Our target was a lipocalin-like domain-containing protein from Alphaproteobacteria.

Its sequence was: MSVLGKWRIVELPGYEDDYADMVEPAYILFEKGRGEFAFGCVTGAFAGGAGHGSDRAAIAFDWNGNDELDPVCGFGSAELQADGSLRGEIRVHRGDEIRFIARRWPTFSTPC

The starting minibinder was: MKKIYYFWIPIKRKGNEVTFKNFYAEFDENGKLKLLKISIVTVTLSDEEYKEFKKSKEERIKNYYELMKKIKKQ

Predicted complex (target, then binder):
Amino acid sequence: MSVLGKWRIVELPGYEDDYADMVEPAYILFEKGRGEFAFGCVTGAFAGGAGHGSDRAAIAFDWNGNDELDPVCGFGSAELQADGSLRGEIRVHRGDEIRFIARRWPTFSTPC
Amino acid sequence: MKKIYYFWIPIKRKGNEVTFKNFYAEFDENGKLKLLKISIVTVTLSDEEYKEFKKSKEERIKNYYELMKKIKKQ
């Protein structure tokens, strides 16, 4: 199993249950040579970091994005868990360290 | 008592055009949801107007939490 692909963020520990999906269904995406994420009012994108081999269970990256349209940047990491979930963090420069728990993106519809 | 929620969450900006996710909800005195509208609205805001708008961020997020809780109780 690798981190490549789209992940549904199901929890941000320490935040209210509904925060993650405030703007859109929360996610983090790892592609070869790039990635992106969105949760709450935060969005980010990064280059590289996600291009490692299929057996790699962990990744780290530097990202740039926005918080309610204010430019922000930071560091992030993620690690595959034995149960197939993804756990990681998004650290906002001069801001919060935000942990997340995610699962592979489901094929059923999102709540409306 | 009746409760009305009305707040905007900024989601995109291009030049002076800012796009918002607009929440409007009405609950009757028994807490029952009477109307819910969620829409996308684009308006023109100067940098100064947007800067003033940003001051309410925490209140708008609190309103979002409260609204979601009340909707879940329906």
């Amino acid at each position: 199993m690798s981190v490549l692909g789209k992940w549904r963020i199901v929890e941000l520990p320490g935040y209210e249950d509904d925060y993650a999906d405030m703007v859109e269904p929360a996610y983090i995406l790892f592609e070869k040579g790039r990635g992106e994420f969105a949760f709450g009012c935060v969005t980010g994108a990064f280059a590289g970091g996600a291009g490692h081999g299929s057996d790699r269970a962990a990744i780290a990256f530097d990202w740039n994005g926005n918080d309610e349209l204010d430019p922000v940047c930071g560091f992030g990491s993620a690690e595959l868990q034995a149960d197939g979930s993804l756990r990681g963090e998004i650290r906002v420069h001069r801001g919060d360290e935000i942990r997340f728990i995610a699962r592979r993106w489901p094929t059923f519809s999102t709540p409306c | 008592m009746k409760k009305i929620y009305y707040f905007w969450i900024p989601i995109k900006r291009k030049g002076n055009e800012v796009t918002f996710k607009n929440f409007y909800a009405e609950f009757d005195e028994n807490g029952k949801l009477k109307l819910l509208k969620i829409s996308i609205v684009t308006v023109t805001l100067s940098d100064e107007e947007y800067k003033e708008f940003k001051k309410s961020k925490e209140e708008r997020i609190k309103n979002y939490y409260e609204l979601m809780k009340k909707i879940k109780k329906q």

The structures and binding effects you'll meet here were all predicted rather than measured, and experiments might tell a different story.

## Step 1: Position 54

We began with Lys54Arg, in the binder's helix, and this variant was expected to bind more tightly than the start. The starting design could not be placed reliably on the target, whereas Arg54 now made a salt bridge with the target's Asp70. Arginine's flat, charged tip pairs well with a carboxylate, which may have supplied an anchor. This became the parent sequence, our best so far and the basis for further changes.

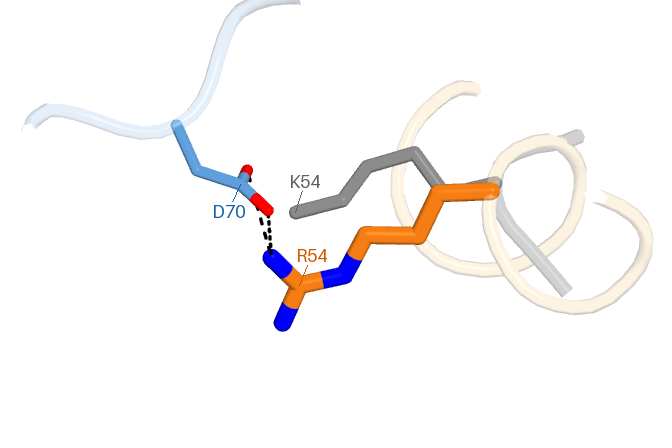
Lys54Arg is shown beside the target's Asp70, with the old side chain gray, the new one orange and the target residue blue. In every panel, a dashed line is a polar contact in that particular model; a bond that most other predictions lack is treated as absent in the text.

## Step 2: Positions 12 and 65

Lys12Ser in the first strand, with Tyr65Leu in the helix: a probable improvement in predicted binding. Position 12 only grazed the target's Leu69, before and after. Tyr65 had rested against the target's Glu16 and Tyr19, and leucine reached Asp18 as well. The binder's Lys69 gained a salt bridge to that same Glu16, although its Val18, Lys21 and Tyr64 lost contacts. Leucine may have fitted better, but we couldn't divide the credit. Both changes were kept.

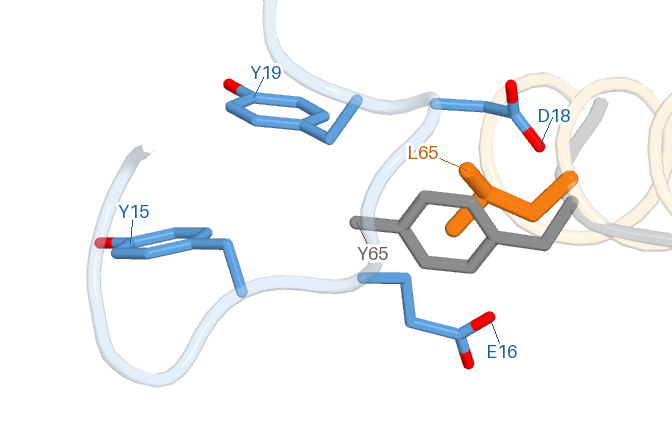
Tyr65Leu is shown with the target's Tyr15, Glu16, Asp18 and Tyr19.

## Step 3: Positions 21 and 54

Next under evaluation were Lys21Arg, in the second strand, and Arg54Glu, and the result was a far looser predicted binder than the parent sequence. Lys21 had hydrogen-bonded to the backbone of the target's Val23, and Arg54 had paired with its Asp70. Now no dependable binding arrangement emerged. Putting an acid opposite an acid was the likelier problem, though the two changes weren't separated. We kept neither.

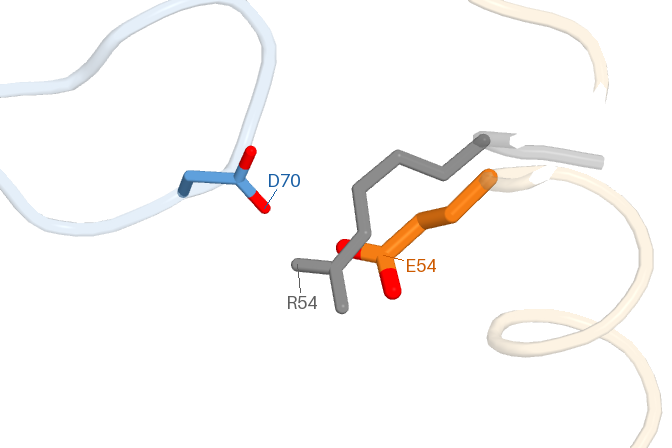
Arg54Glu is shown with the target's Asp70.

## Step 4: Position 65

After Leu65Lys, the computed affinity was much lower. Leucine had lain against the target's Glu16, Asp18 and Tyr19, and with lysine the binder's placement became uncertain. You might think those acids would welcome a positive charge, but this spot apparently needed leucine's nonpolar packing more. Leucine stayed.

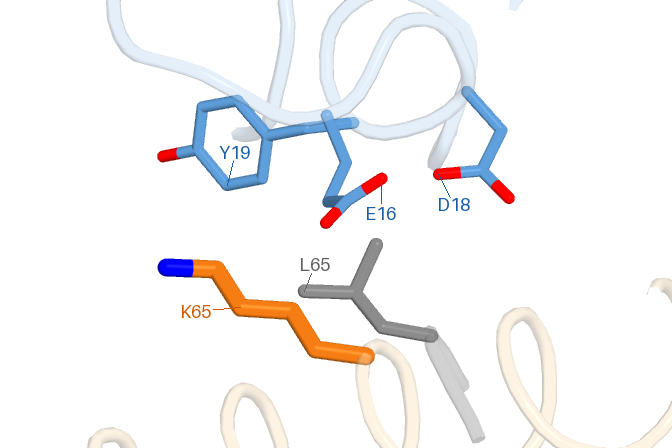
Leu65Lys appears alongside the target's Glu16, Asp18 and Tyr19.

## Step 5: Positions 6 and 58

Tyr6Asn in the first strand and Glu58Asp in the helix were together classed as affinity-enhancing in the prediction. Neither position touched the target consistently, with the old residues or the new. Elsewhere, the binder's Tyr64 regained a hydrogen bond to the backbone of the target's Asp18. The benefit was presumably indirect, and its source was unclear. Both changes joined the parent sequence.

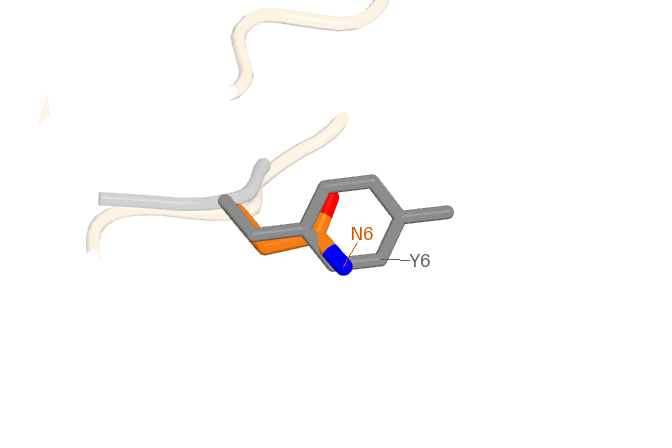
Tyr6Asn is shown, with no target residue near enough to draw.

## Step 6: Position 12

Ser12Met was predicted to leave the binder less able to bind. Methionine, like serine, merely brushed the target's Leu69, so the longer, greasier side chain bought no extra packing. The contacts didn't explain the loss. We stayed with serine.

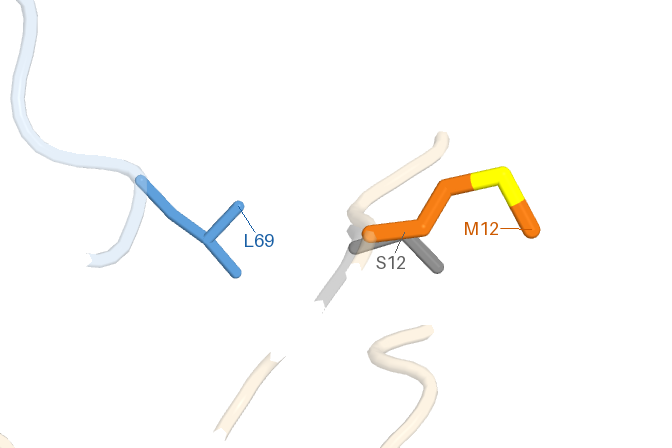
Ser12Met is shown near the target's Leu69.

## Step 7: Positions 50 and 57

With Tyr50Asp and Lys57Glu, both in the helix, we would have expected far weaker binding than from the parent sequence. Tyr50 had leaned on the target's Leu69 and hydrogen-bonded to its backbone. Lys57 had lain along the target's Cys41 and Glu68 and formed a salt bridge with Asp67. The variant found no convincing fit, plausibly because it gave up those interactions and brought negative charges to an acidic stretch. Both changes were dropped.

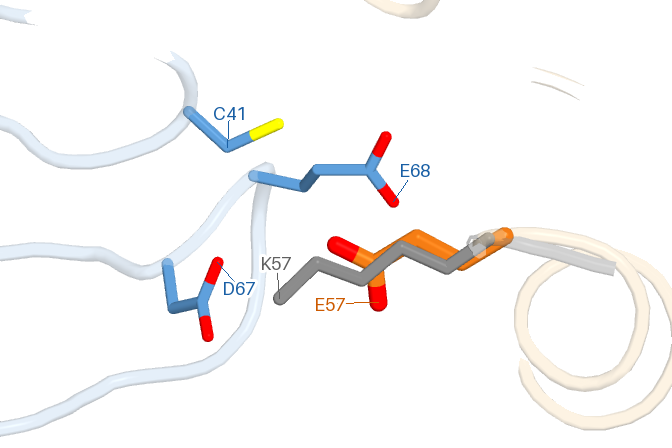
Lys57Glu is shown with the target's Cys41, Asp67 and Glu68, the variant overlaid on the earlier design's pose.

## Step 8: Positions 65 and 68

Leu65Val with Met68Leu, late in the helix: a probable impairment of modelled binding, and a large one. The binder's Leu65 had covered the target's Glu16, Asp18 and Tyr19, with Met68 also meeting Asp18. Afterward, the complex couldn't be modelled with confidence. Both replacements were shorter, so either might have fallen short of the target's loop. Neither went forward.

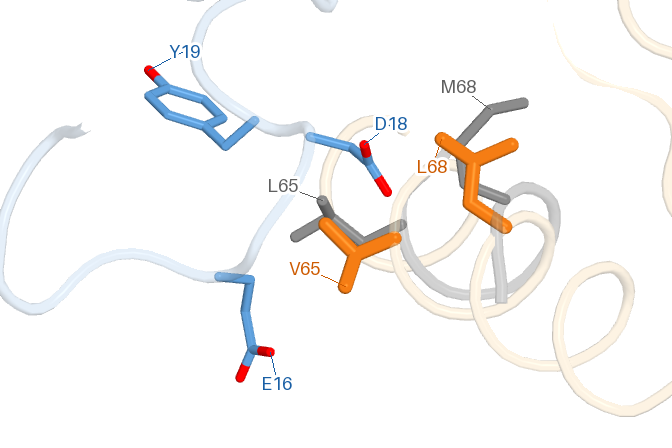
Leu65Val and Met68Leu appear with the target's Glu16, Asp18 and Tyr19.

## Step 9: Positions 10 and 13

Then it was the turn of Pro10Leu and Arg13Met, in the first strand, and predicted binding was about as tight as the parent sequence's. Position 10 still met the target's Glu68 and Leu69, and position 13 still met Leu69. The binder's Phe53 gained contact with that leucine, while its Lys21 and Tyr64 lost hydrogen bonds and Arg54 lost some packing. Perhaps the gain offset the losses. The parent sequence stood.

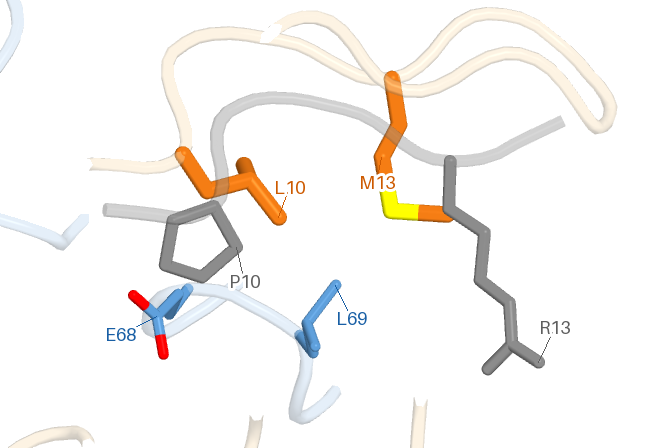
Pro10Leu and Arg13Met are shown with the target's Glu68 and Leu69.

## Step 10: Position 27

After Phe27Glu, in the second strand, the predicted affinity fell sharply. Neither residue had lasting contact with the target. Yet the binder's Lys57 lost touch with the target's Cys41, and Tyr64 lost both its packing and its hydrogen bond at the target's Asp18. Swapping an aromatic ring for a charge may have disturbed the binder's own fold. We kept phenylalanine.

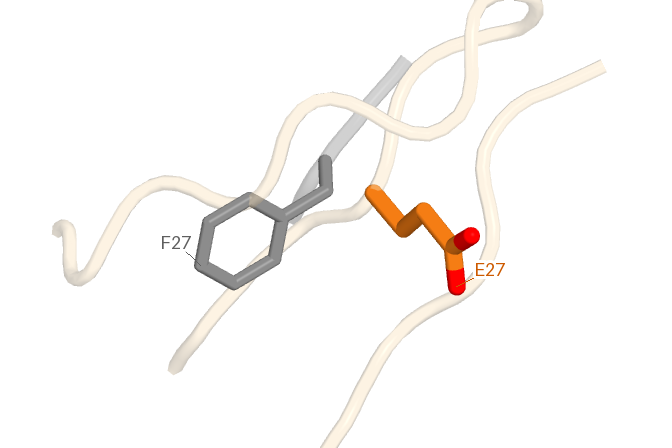
Phe27Glu is shown, with no target residue within drawing range.

## Step 11: Positions 10 and 65

The prediction for Pro10Val with Leu65Phe was strongly affinity-reducing. Valine kept proline's contacts with the target's Glu68 and Leu69. Phenylalanine met the target's Glu16 and Tyr19 but missed Asp18, just as tyrosine had. The binder's Ile61 also came away from Tyr19, and Arg54 shifted its packing from the target's Asp70 to Leu69. A ring at 65 may have seated the helix poorly, though valine could have contributed. Both were set aside.

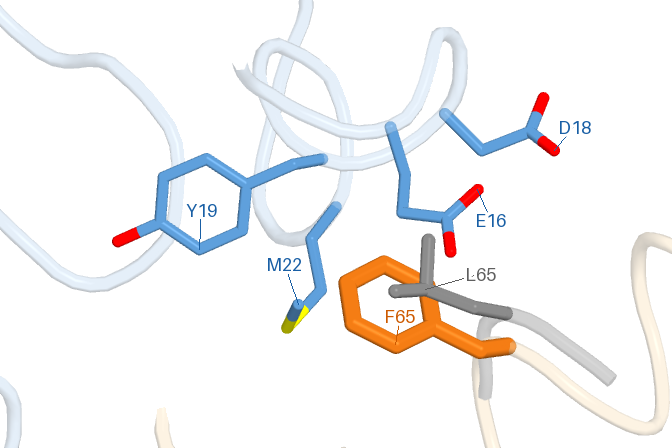
Leu65Phe appears among the target's Glu16, Asp18, Tyr19 and Met22.

## Step 12: Position 12

Ser12Arg was thought, from the modelling, to leave the binder far less able to bind. Arginine made only the same glancing contact with the target's Leu69, so the contacts again offered no explanation. Taken with methionine, it suggested that this position preferred a small side chain. Serine remained.

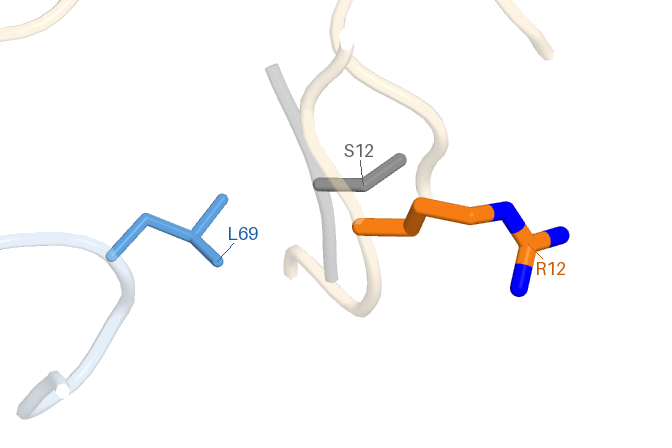
Ser12Arg is shown near the target's Leu69.

## Step 13: Positions 8 and 10

The variant with Trp8Tyr and Pro10Ala, both in the first strand, was expected to bind more tightly than the parent sequence. Tyr8 just reached the target's Glu68, where tryptophan had made no regular contact. Ala10 kept proline's packing against the target's Glu68 and Leu69 and added a backbone hydrogen bond to Glu68. The binder's Ile9 also settled against that glutamate as Lys57 left it, and Lys21 regained a hydrogen bond to the backbone of the target's Met22.

Remember that proline has no backbone NH to donate and tends to distort a strand. Alanine may have freed the backbone to bond, but leucine and valine hadn't made that bond, so small size or the accompanying Tyr8 may also have mattered. Both changes were carried forward.

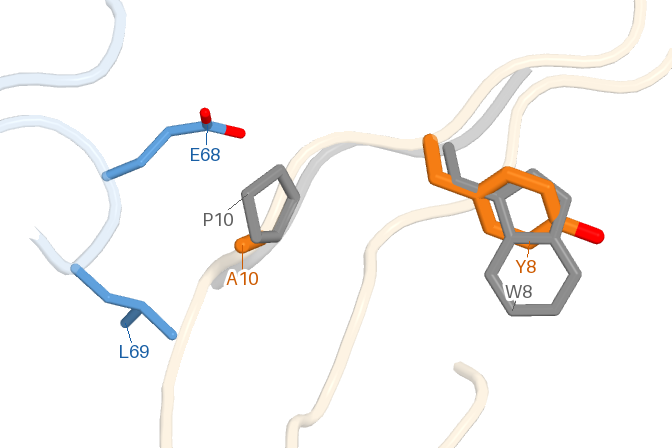
Pro10Ala and Trp8Tyr are shown with the target's Glu68 and Leu69.

## Step 14: Position 54

Arg54Leu: a probable, severe impairment of computed binding. Arginine had both lain against the target's Asp70 and paired with its charge, while leucine scarcely reached it. The binder's Val18 also lost the target's Leu69. With lysine, glutamate and now leucine tried, it seemed that both arginine's charge and its shape mattered. Arginine stayed.

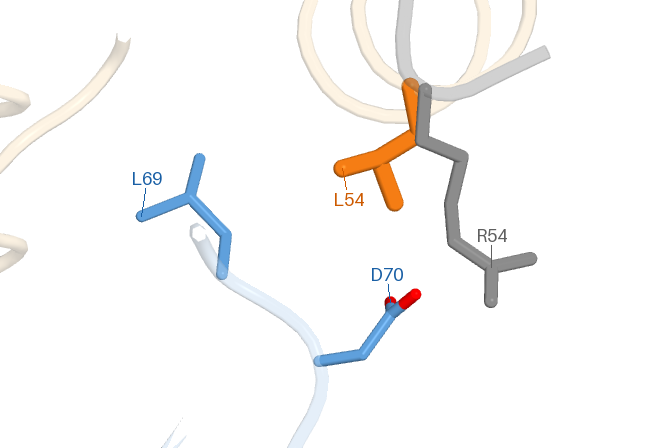
Arg54Leu appears beside the target's Leu69 and Asp70.

## Step 15: Positions 12 and 18

Here it was Ser12Leu with Val18Trp, in neighboring strands, that was evaluated, giving a looser predicted binder than the parent sequence. Position 12 still skimmed the target's Leu69, and tryptophan rested on it as valine had, but the binder's Arg13 lost its contact there. Extra bulk from either change may have crowded the site. Neither was retained.

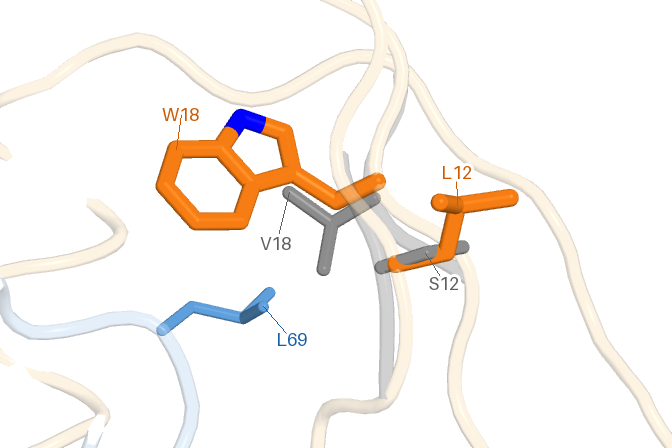
Val18Trp and Ser12Leu are shown with the target's Leu69.

## Step 16: Position 45

After Leu45Phe, in a binder loop, the modelled affinity was higher. Neither side chain engaged the target steadily, but the binder's Tyr50 gained packing against the target's Asp70. The larger ring may have helped position the start of the helix. This change was kept.

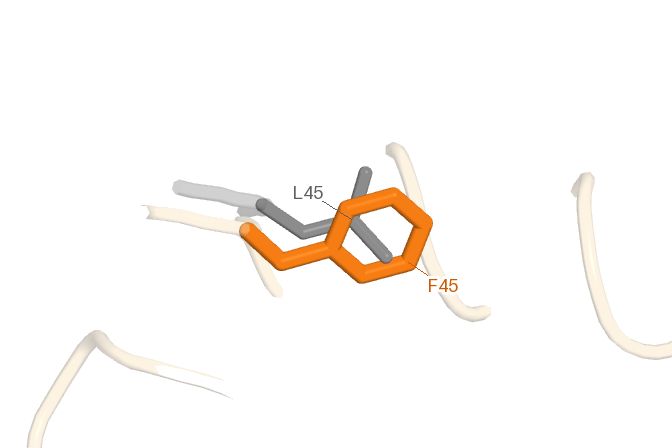
Leu45Phe is shown, with no target residue close enough to include.

## What this target wanted

That last variant was our best overall, with far better predicted binding than the start. It carried Tyr6Asn, Trp8Tyr, Pro10Ala, Lys12Ser, Leu45Phe, Lys54Arg, Glu58Asp and Tyr65Leu.

Its sequence was: MKKIYNFYIAISRKGNEVTFKNFYAEFDENGKLKLLKISIVTVTFSDEEYKEFRKSKDERIKNYLELMKKIKKQ

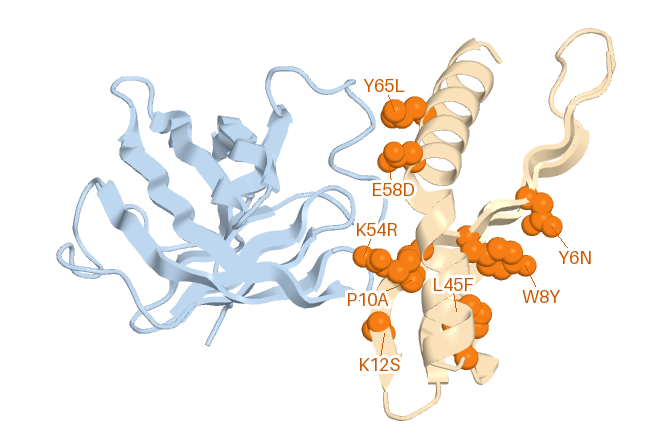
The whole final complex is shown with the target pale blue, the binder pale orange and the side chains that differ from the start as orange spheres.

So what did the predictions favor? First, positive charges along the helix, placed opposite the target's acids. Arg54, facing the target's Asp70, was the best tested. The binder's Lys57, Arg60, Lys69 and Lys72 paired with the target's Asp67, Glu68, Glu16 and Asp18, respectively.

Second, they favored close packing in two patches. Around the target's Leu69 sat the binder's small Ala10, its Arg13 and Val18, and the aromatic Tyr50, with Ala10 and Tyr50 adding hydrogen bonds. Along the target's loop from Glu16 to Val23 lay the binder's nonpolar Ile9, Ile11, Ile61, Leu65 and Met68, while its Lys21 and Tyr64 bonded to the target's backbone. Away from the interface, phenylalanine was preferred at binder positions 27 and 45.

Finally, the predictions argued against replacing Arg54, enlarging Ser12, or putting lysine at 65 or glutamate at 27. Less certainly, because the changes came in pairs, they disfavored acids at 50 and 57, shorter side chains at 65 and 68, and rings at 18 and 65. Even on this acidic surface, positive charge appeared to help only where it fitted.